Engineer: The target is a stress-response A/B barrel domain-containing protein from Clostridia, possibly just one domain of it, and the binder is a nanobody.

Target sequence: MVRHIIFWTFSDKVNDSNRKEVLKMMSDSVKNLVGKIPGLIKAEIGENFADSDCDFVFYAEFERMENIPAFQVHPLHIAHKERSAPYVKTRFVADYVSE

Starting nanobody: QVQLVESGGSLVQPGGSLRLSCAASGRGSSIFAIGWFRQAPGKEREFVAAINLFGGSTNYADSAKGRFTLSRDNTKNTVYLQMNSLKPDDTAVYYCAALLQNDDSPDPSKYDYWGQGTQVTVSS

Predicted complex (target, then binder):
């Protein structure tokens, strides 16, 4: 099992009044990719509740390592990135293999 | 820390073409944008073009529009600058630079990491 995790911060376009809507949009958007992008087994958005430098997390599971570069260029993932781009500022990426 | 390596700079005749490459390593997946800048002798470093690697948008300086094209290889963490219809005024050292925040500024002071540069010379 291959795991792809991104720790995200919000851009200044996200505030208390729209945070729930933005998180729901991104969550629905990534969940809709499962079953449509080859090798993508699971995708989710989680809001961070720890007192730390991260606002939310993208968590994904893939069948094989080569599924990650294919995911990066897939039109549906590109559309997700375009939808999300106004609301994100920084990221930190981890990819690893786990049983 | 991000490391950037430019390549592809050469001597070409006016009207010729070159393709520059910018290969990123060391936290390369944290890069939001790659920008190209150039500096001719005795001049300030100027913006040429930038590509946002997350949203896919591109931005070109007026001097580059219609002649230069950005592209990327997602499998190699590499950005290319295709330069066509080259003019003597395009002679400069070309630098790639990386931006670790979701910003599209043409201001060189906003870029976090820089390559060492590759020389482009357009002369008959």
């Amino acid at each position: 099992m291959v795991r792809h995790i991104i720790f995200w911060t919000f851009s200044d376009k996200v505030n208390d009044s729209n945070r729930k809507e933005v998180l729901k949009m991104m969550s629905d958007s990534v969940k809709n990719l499962v079953g449509k992008i080859p090798g993508l087994i699971k995708a989710e958005i989680g809001e961070n509740f720890a007192d730390s430098d991260c606002d939310f997390v993208f968590y994904a599971e893939f069948e094989r390592m080569e599924n990650i570069p294919a995911f990066q260029v897939h039109p549906l993932h590109i559309a997700h990135k375009e939808r999300s781009a106004p609301y994100v500022k920084t990221r930190f990426v981890a990819d690893y293999v786990s049983e | 820390q991000v490391q950037l390596v430019e390549s592809g700079g050469s001597l070409v005749q006016p009207g010729g073409s070159l393709r520059l490459s910018c290969a990123a390593s060391g936290r390369g997946s944290s890069i939001f944008a790659i920008g190209w800048f150039r500096q001719a002798p005795g001049k300030e470093r100027e913006f040429v073009a930038a590509i946002n690697l997350f949203g896919g948008s591109t931005n070109y300086a007026d001097s580059a529009k219609g002649r230069f094209t950005l592209s990327r290889d997602n499998t190699k963490n590499t950005v290319y600058l295709q330069m066509n219809s080259l003019k003597p005024d395009d002679t400069a050292v070309y630098y790639c630079a990386a931006l670790l925040q979701n910003d599209d500024s043409p201001d060189p002071s906003k870029y976090d990491y820089w390559g060492q540069g590759t020389q482009v010379t357009v002369s008959s």

Where is the site?

Analyst: It spans helical residues such as the target's Lys81 and Ala85, a loop at Val88, and strands carrying Trp8 and Lys89 to Val93. All three nanobody CDRs reach it. Numbering is sequential along each chain rather than by an antibody scheme. Every structure and binding effect here is a computed prediction, not a measurement.

Engineer: What does F32P do in CDR1?

Analyst: It ranks worse. The binder's Phe32 lies against target Trp8, Lys89, Thr90 and Arg91, while the proline variant cannot be placed reliably. Proline probably lacks the reach and may distort the loop.

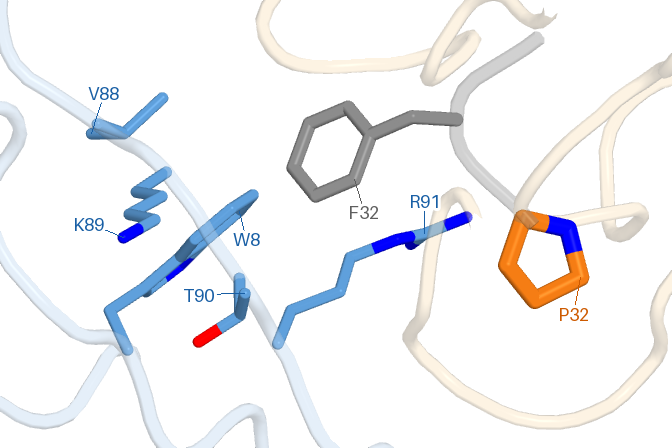
F32P near target Trp8 and Val88 to Arg91, with the old side chain gray, the new one orange and target residues blue. The close-ups each come from a single predicted structure, whose polar contacts are dashed; some don't hold up in repeat predictions, and the text doesn't count them.

Engineer: And S29T?

Analyst: It is predicted to be harmless. Either residue hydrogen-bonds to target Arg91 through its backbone, which an extra methyl need not disturb. Binder Gln101 gains contact with target Thr90, without evident benefit.

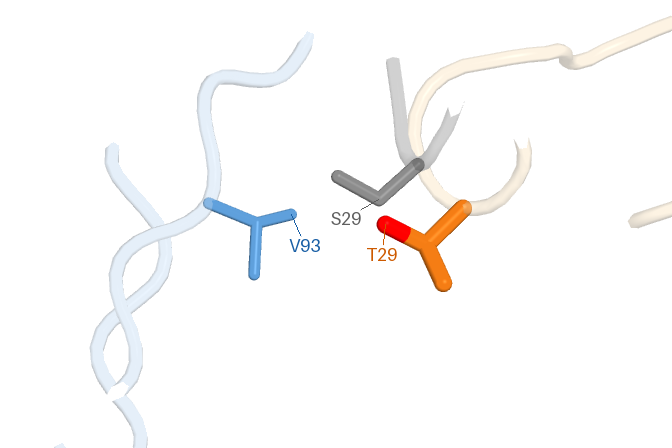
S29T beside target Val93.

Engineer: What about F32I+L53I?

Analyst: The pair ranks worse, and its pose is uncertain. Binder Leu53 only grazes target Lys81, so losing Phe32's broad contact is the likelier cause, though neither mutation is tested alone.

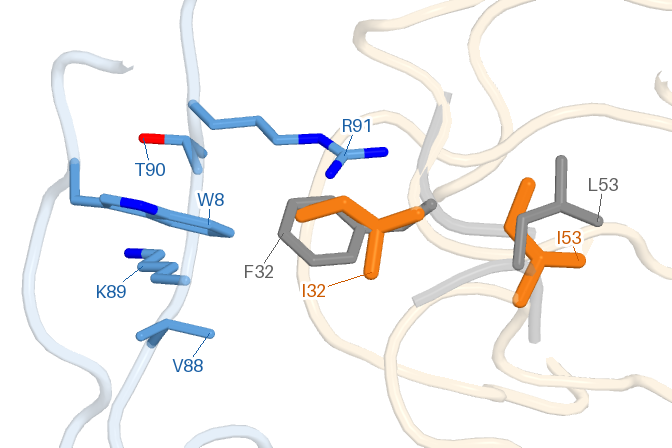
F32I+L53I, with target Trp8 and Val88 to Arg91.

Engineer: How does S29D+S30R fare?

Analyst: It ranks about the same, but without a trustworthy pose. Binder Ser29's backbone bond and Ser30's slight contact both involve target Arg91, and what the charged replacements do there is unclear.

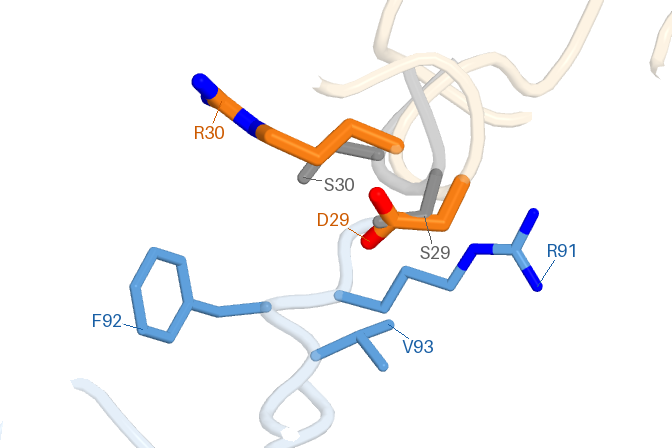
S29D+S30R near target Arg91, Phe92 and Val93.

Engineer: What of Q101D in CDR3?

Analyst: The ranking hardly moves. Both side chains just brush target Lys89 and Thr90, so aspartate may be too short to exploit the lysine's charge.

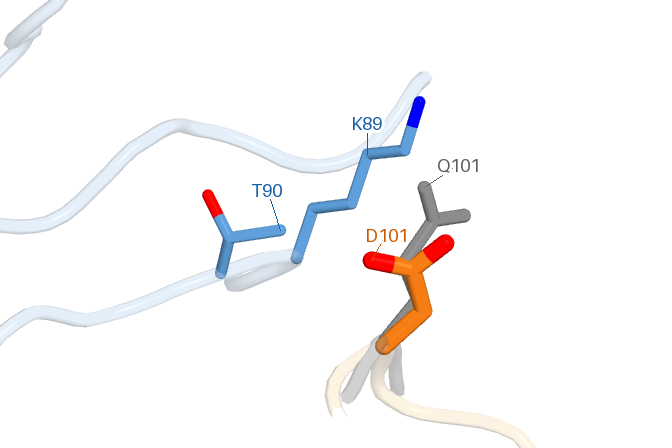
Q101D beside target Lys89 and Thr90.

Engineer: And F32M?

Analyst: This is predicted to be helpful and becomes the current lead. Met32 keeps target Trp8 and Arg91 but gives up Lys89 and Thr90, while binder Phe54 gains contact with target Ser84. A flexible hydrophobic chain may let the neighbouring loop settle more closely than a rigid ring does.

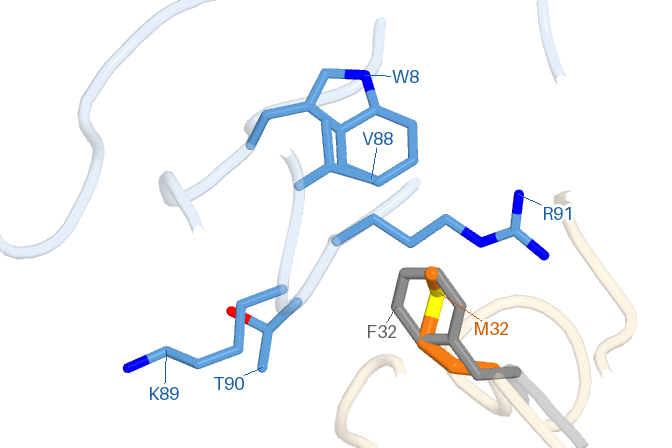
F32M, with target Trp8 and Val88 to Arg91.

Engineer: What happens with F54Y+L100M?

Analyst: It ranks better, and both mutations carry forward. In CDR2, Tyr54 keeps the ring's contacts with target Trp8, Lys81, Ala85 and Val88 and adds a hydrogen bond to Ser84. Binder Met100, like the leucine, only skims target Lys89 and Thr90. This variant cannot apportion the credit.

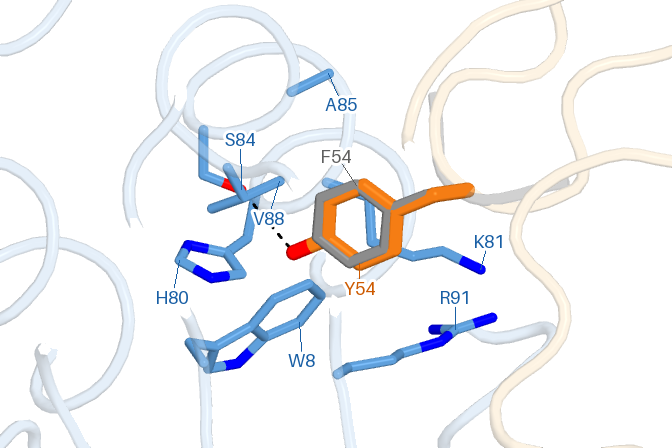
F54Y among target Trp8, Lys81, Ser84, Ala85 and Val88.

Engineer: And M32Y+N102E?

Analyst: That is predicted to be very harmful, leaving no dependable pose. It replaces both Met32, against target Trp8 and Arg91, and binder Asn102, which hydrogen-bonds to the target backbone at Ala85, Val88 and Lys89. Glutamate cannot donate side-chain hydrogen bonds as asparagine does, and tyrosine may crowd its spot. Either could be responsible.

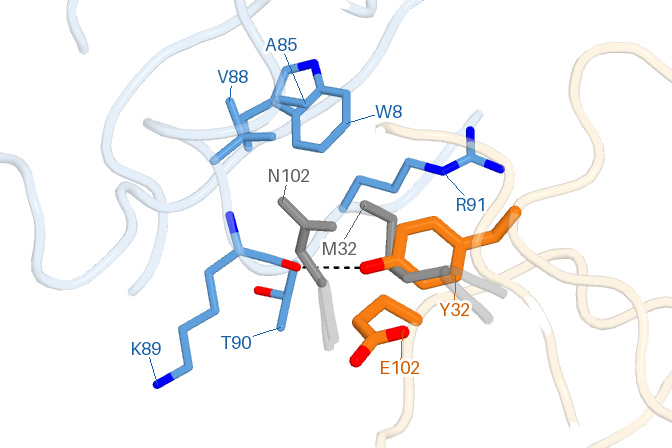
M32Y+N102E near target Trp8, Ala85 and Val88 to Arg91.

Engineer: How about Y54P+M100I?

Analyst: It ranks far worse than the current lead, and its placement is unresolved. Proline removes the ring spanning the target's Trp8 and helix, plausibly a greater loss than any change at the binder's peripheral Met100.

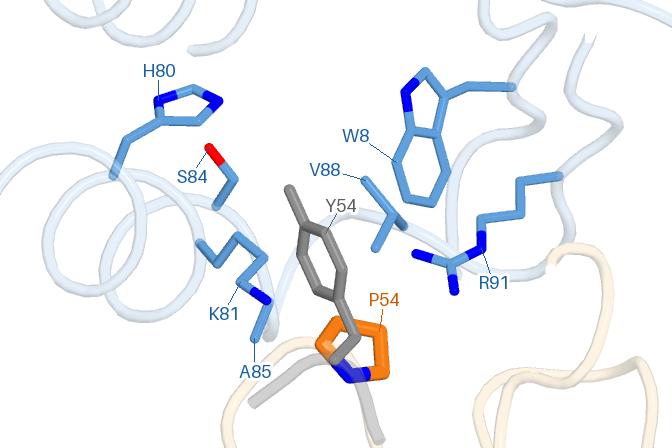
Y54P among target Trp8, Lys81, Ser84, Ala85 and Val88.

Engineer: What does M32F+N102Y give?

Analyst: A far worse ranking, with no reliable pose. Phe32 is accommodated in the starting nanobody, so suspicion falls mainly on exchanging Asn102's compact, hydrogen-bonding amide for a bulky ring.

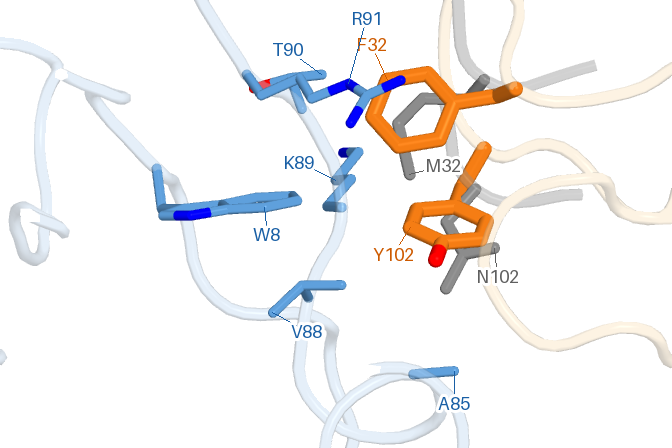
M32F+N102Y near target Trp8, Ala85 and Val88 to Arg91.

Engineer: And S30D?

Analyst: The prediction is that it helps, and it joins the current lead. Binder Ser30 by now hydrogen-bonds to the backbone of target Arg91. Asp30 instead rests against Arg91 and Phe92 and bonds to Val93's backbone, engaging more of the strand. Its negative charge may also suit the arginine, though no salt bridge appears.

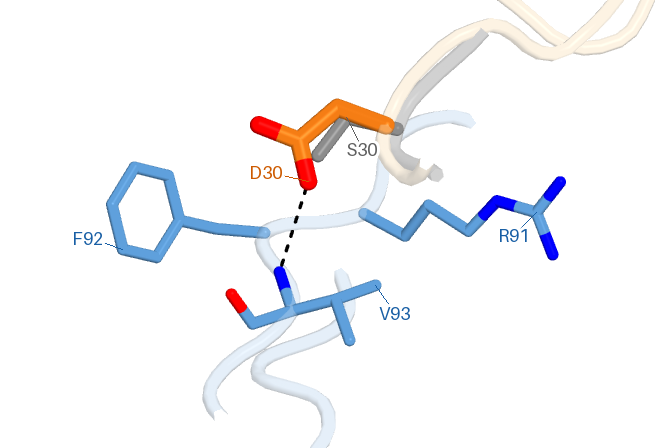
S30D beside target Arg91, Phe92 and Val93.

Engineer: Next door, what does I31F do?

Analyst: It is predicted to be harmless. Binder residue 31 bonds to target Arg91 through its backbone, and phenylalanine preserves that.

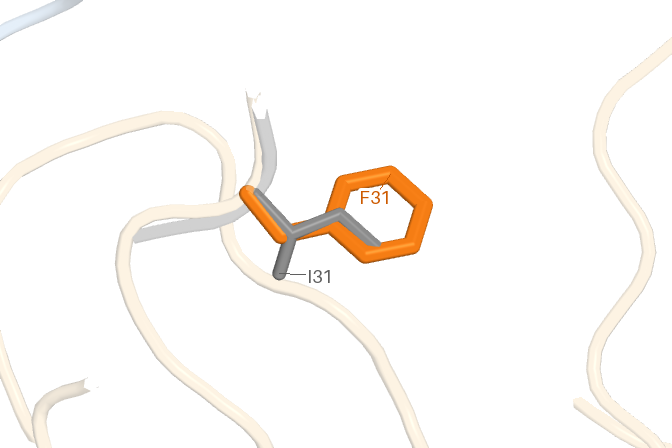
I31F, with no target residue near enough to draw.

Engineer: And I31V?

Analyst: It ranks level with the current lead. The backbone bond persists, although binder Asp30 loses contact with target Arg91. Hydrophobic side chains of quite different sizes seem acceptable here.

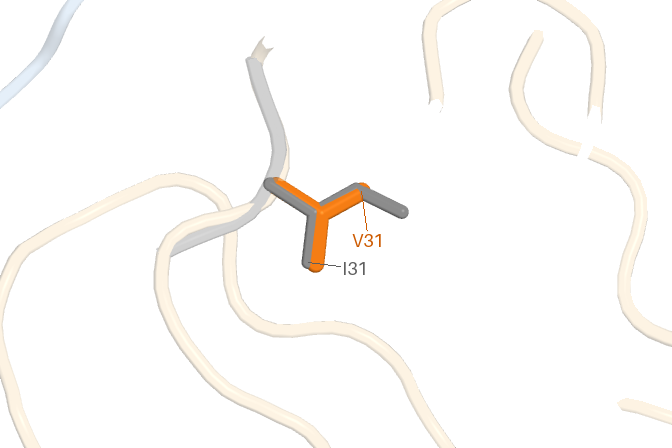
I31V, with no target residue close enough to show.

Engineer: What about the reversion Y54F?

Analyst: The predicted effect is neutral, so Tyr54 stays. Phenylalanine loses the hydrogen bond to target Ser84 but still touches it, along with Trp8, Lys81, Ala85 and Val88. The ring apparently matters more than the hydroxyl, so that bond is a doubtful explanation for the gain from F54Y+L100M.

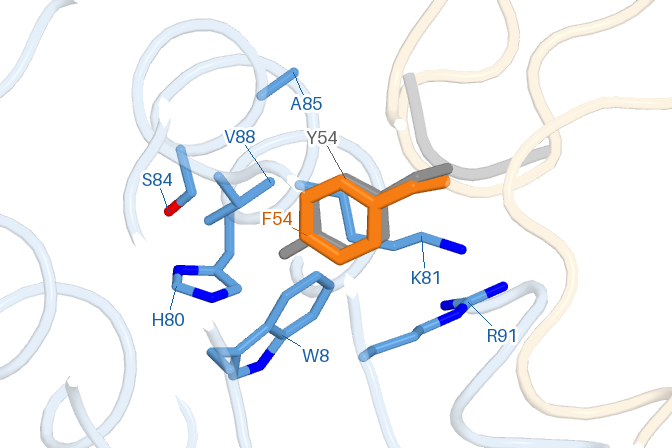
Y54F among target Trp8, Lys81, Ser84, Ala85 and Val88.

Engineer: How does S29R+N102A rank?

Analyst: Far worse. Binder Arg29 keeps the backbone bond to target Arg91 and forms a salt bridge with Asp95, but loses serine's contact with Val93, while binder Asp30 slips off Arg91. Ala102 retains its contact and backbone bond with target Lys89, yet loses the bonds to Ala85 and Val88. That suggests the asparagine's amide is important, though Arg29 may share the blame.

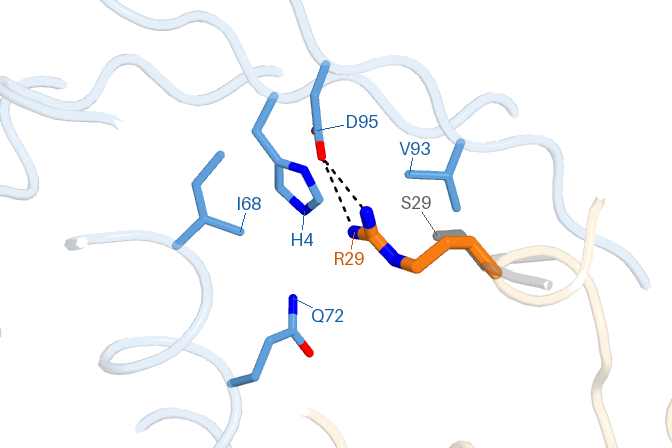
S29R near target His4, Ile68, Gln72, Val93 and Asp95.

Engineer: And I31D?

Analyst: It is predicted to be severely harmful, and the pose becomes uncertain. Isoleucine's backbone bond to target Arg91 doesn't explain this. Since phenylalanine and valine are tolerated, a hydrophobic side chain may support CDR1's shape in a way aspartate cannot.

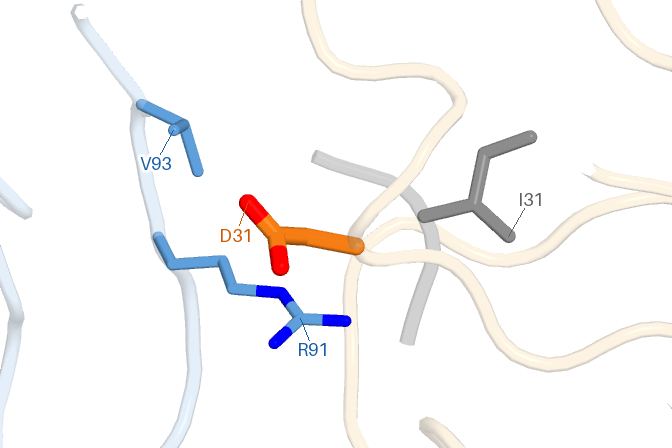
I31D laid onto the earlier design's pose, near target Arg91 and Val93.

Engineer: What about R27Q+N102H?

Analyst: This variant ranks far worse and cannot be positioned with confidence. Binder Arg27 has only glancing contact with target Arg91 and Phe92. More likely, histidine's ring cannot reproduce Asn102's bonds to the target backbone, but the mutations aren't separated.

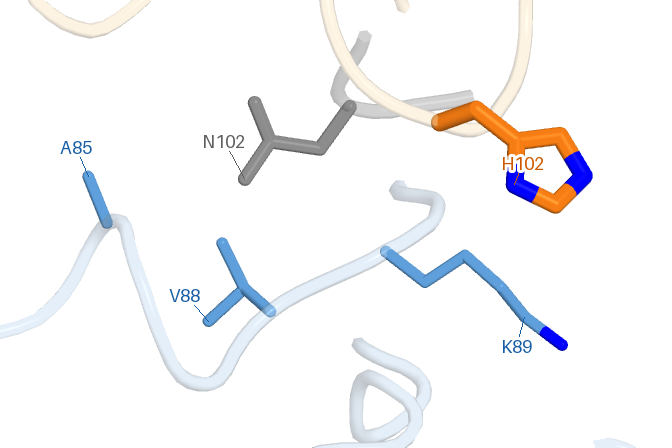
N102H laid onto the earlier design's pose, near target Ala85, Val88 and Lys89.

Engineer: And G55S+Q101E?

Analyst: Together they rank better and are kept. Binder Gly55 grazes target Glu82 and Ala85, and Ser55 only Ala85. Binder Gln101 by now lies against target Lys89, and Glu101 adds Thr90. Glutamate reaches farther than the aspartate tried earlier and may complement the lysine's charge, but no salt bridge appears and neither mutation is isolated.

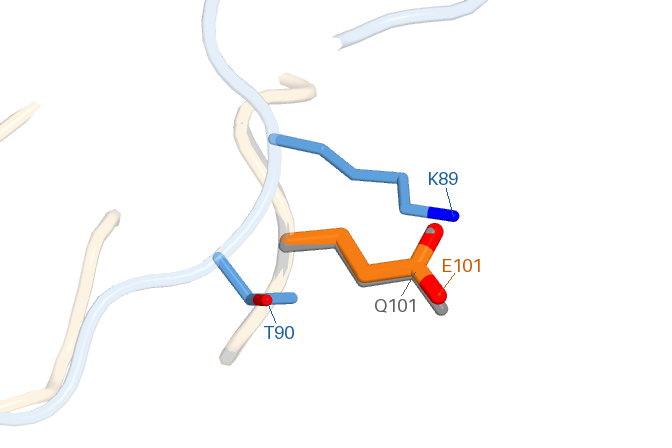
Q101E beside target Lys89 and Thr90.

Engineer: Which design comes out best overall?

Analyst: That last one, carrying S30D+F32M+F54Y+G55S+L100M+Q101E. It ranks far better than the start, with a confidently predicted interface.

Final nanobody: QVQLVESGGSLVQPGGSLRLSCAASGRGSDIMAIGWFRQAPGKEREFVAAINLYSGSTNYADSAKGRFTLSRDNTKNTVYLQMNSLKPDDTAVYYCAALMENDDSPDPSKYDYWGQGTQVTVSS

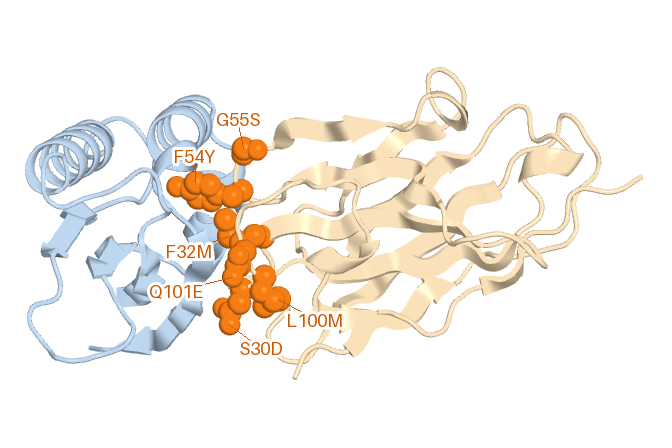
The final complex, with the target pale blue, the binder pale orange and side chains that differ from the start as orange spheres.

Engineer: So what does this target want from a binder?

Analyst: The predictions favor hydrogen bonds along its backbone, combined with hydrophobic contact around its Trp8. In CDR1, that means backbone bonds from binder positions 29 and 31 to target Arg91, a hydrophobic side chain at 31, aspartate at 30 reaching target Val93, and flexible methionine at 32. In CDR2, position 54 suits an aromatic ring, tyrosine or phenylalanine, between the target's Trp8 and helix. In CDR3, they favor keeping Asn102 against the target backbone at Ala85, Val88 and Lys89, with glutamate at 101 a more tentative preference.

They disfavor proline at 32, aspartate at 31 and probably proline at 54. Replacing Asn102 also looks best avoided: every such variant ranks far worse, though each carries a second mutation.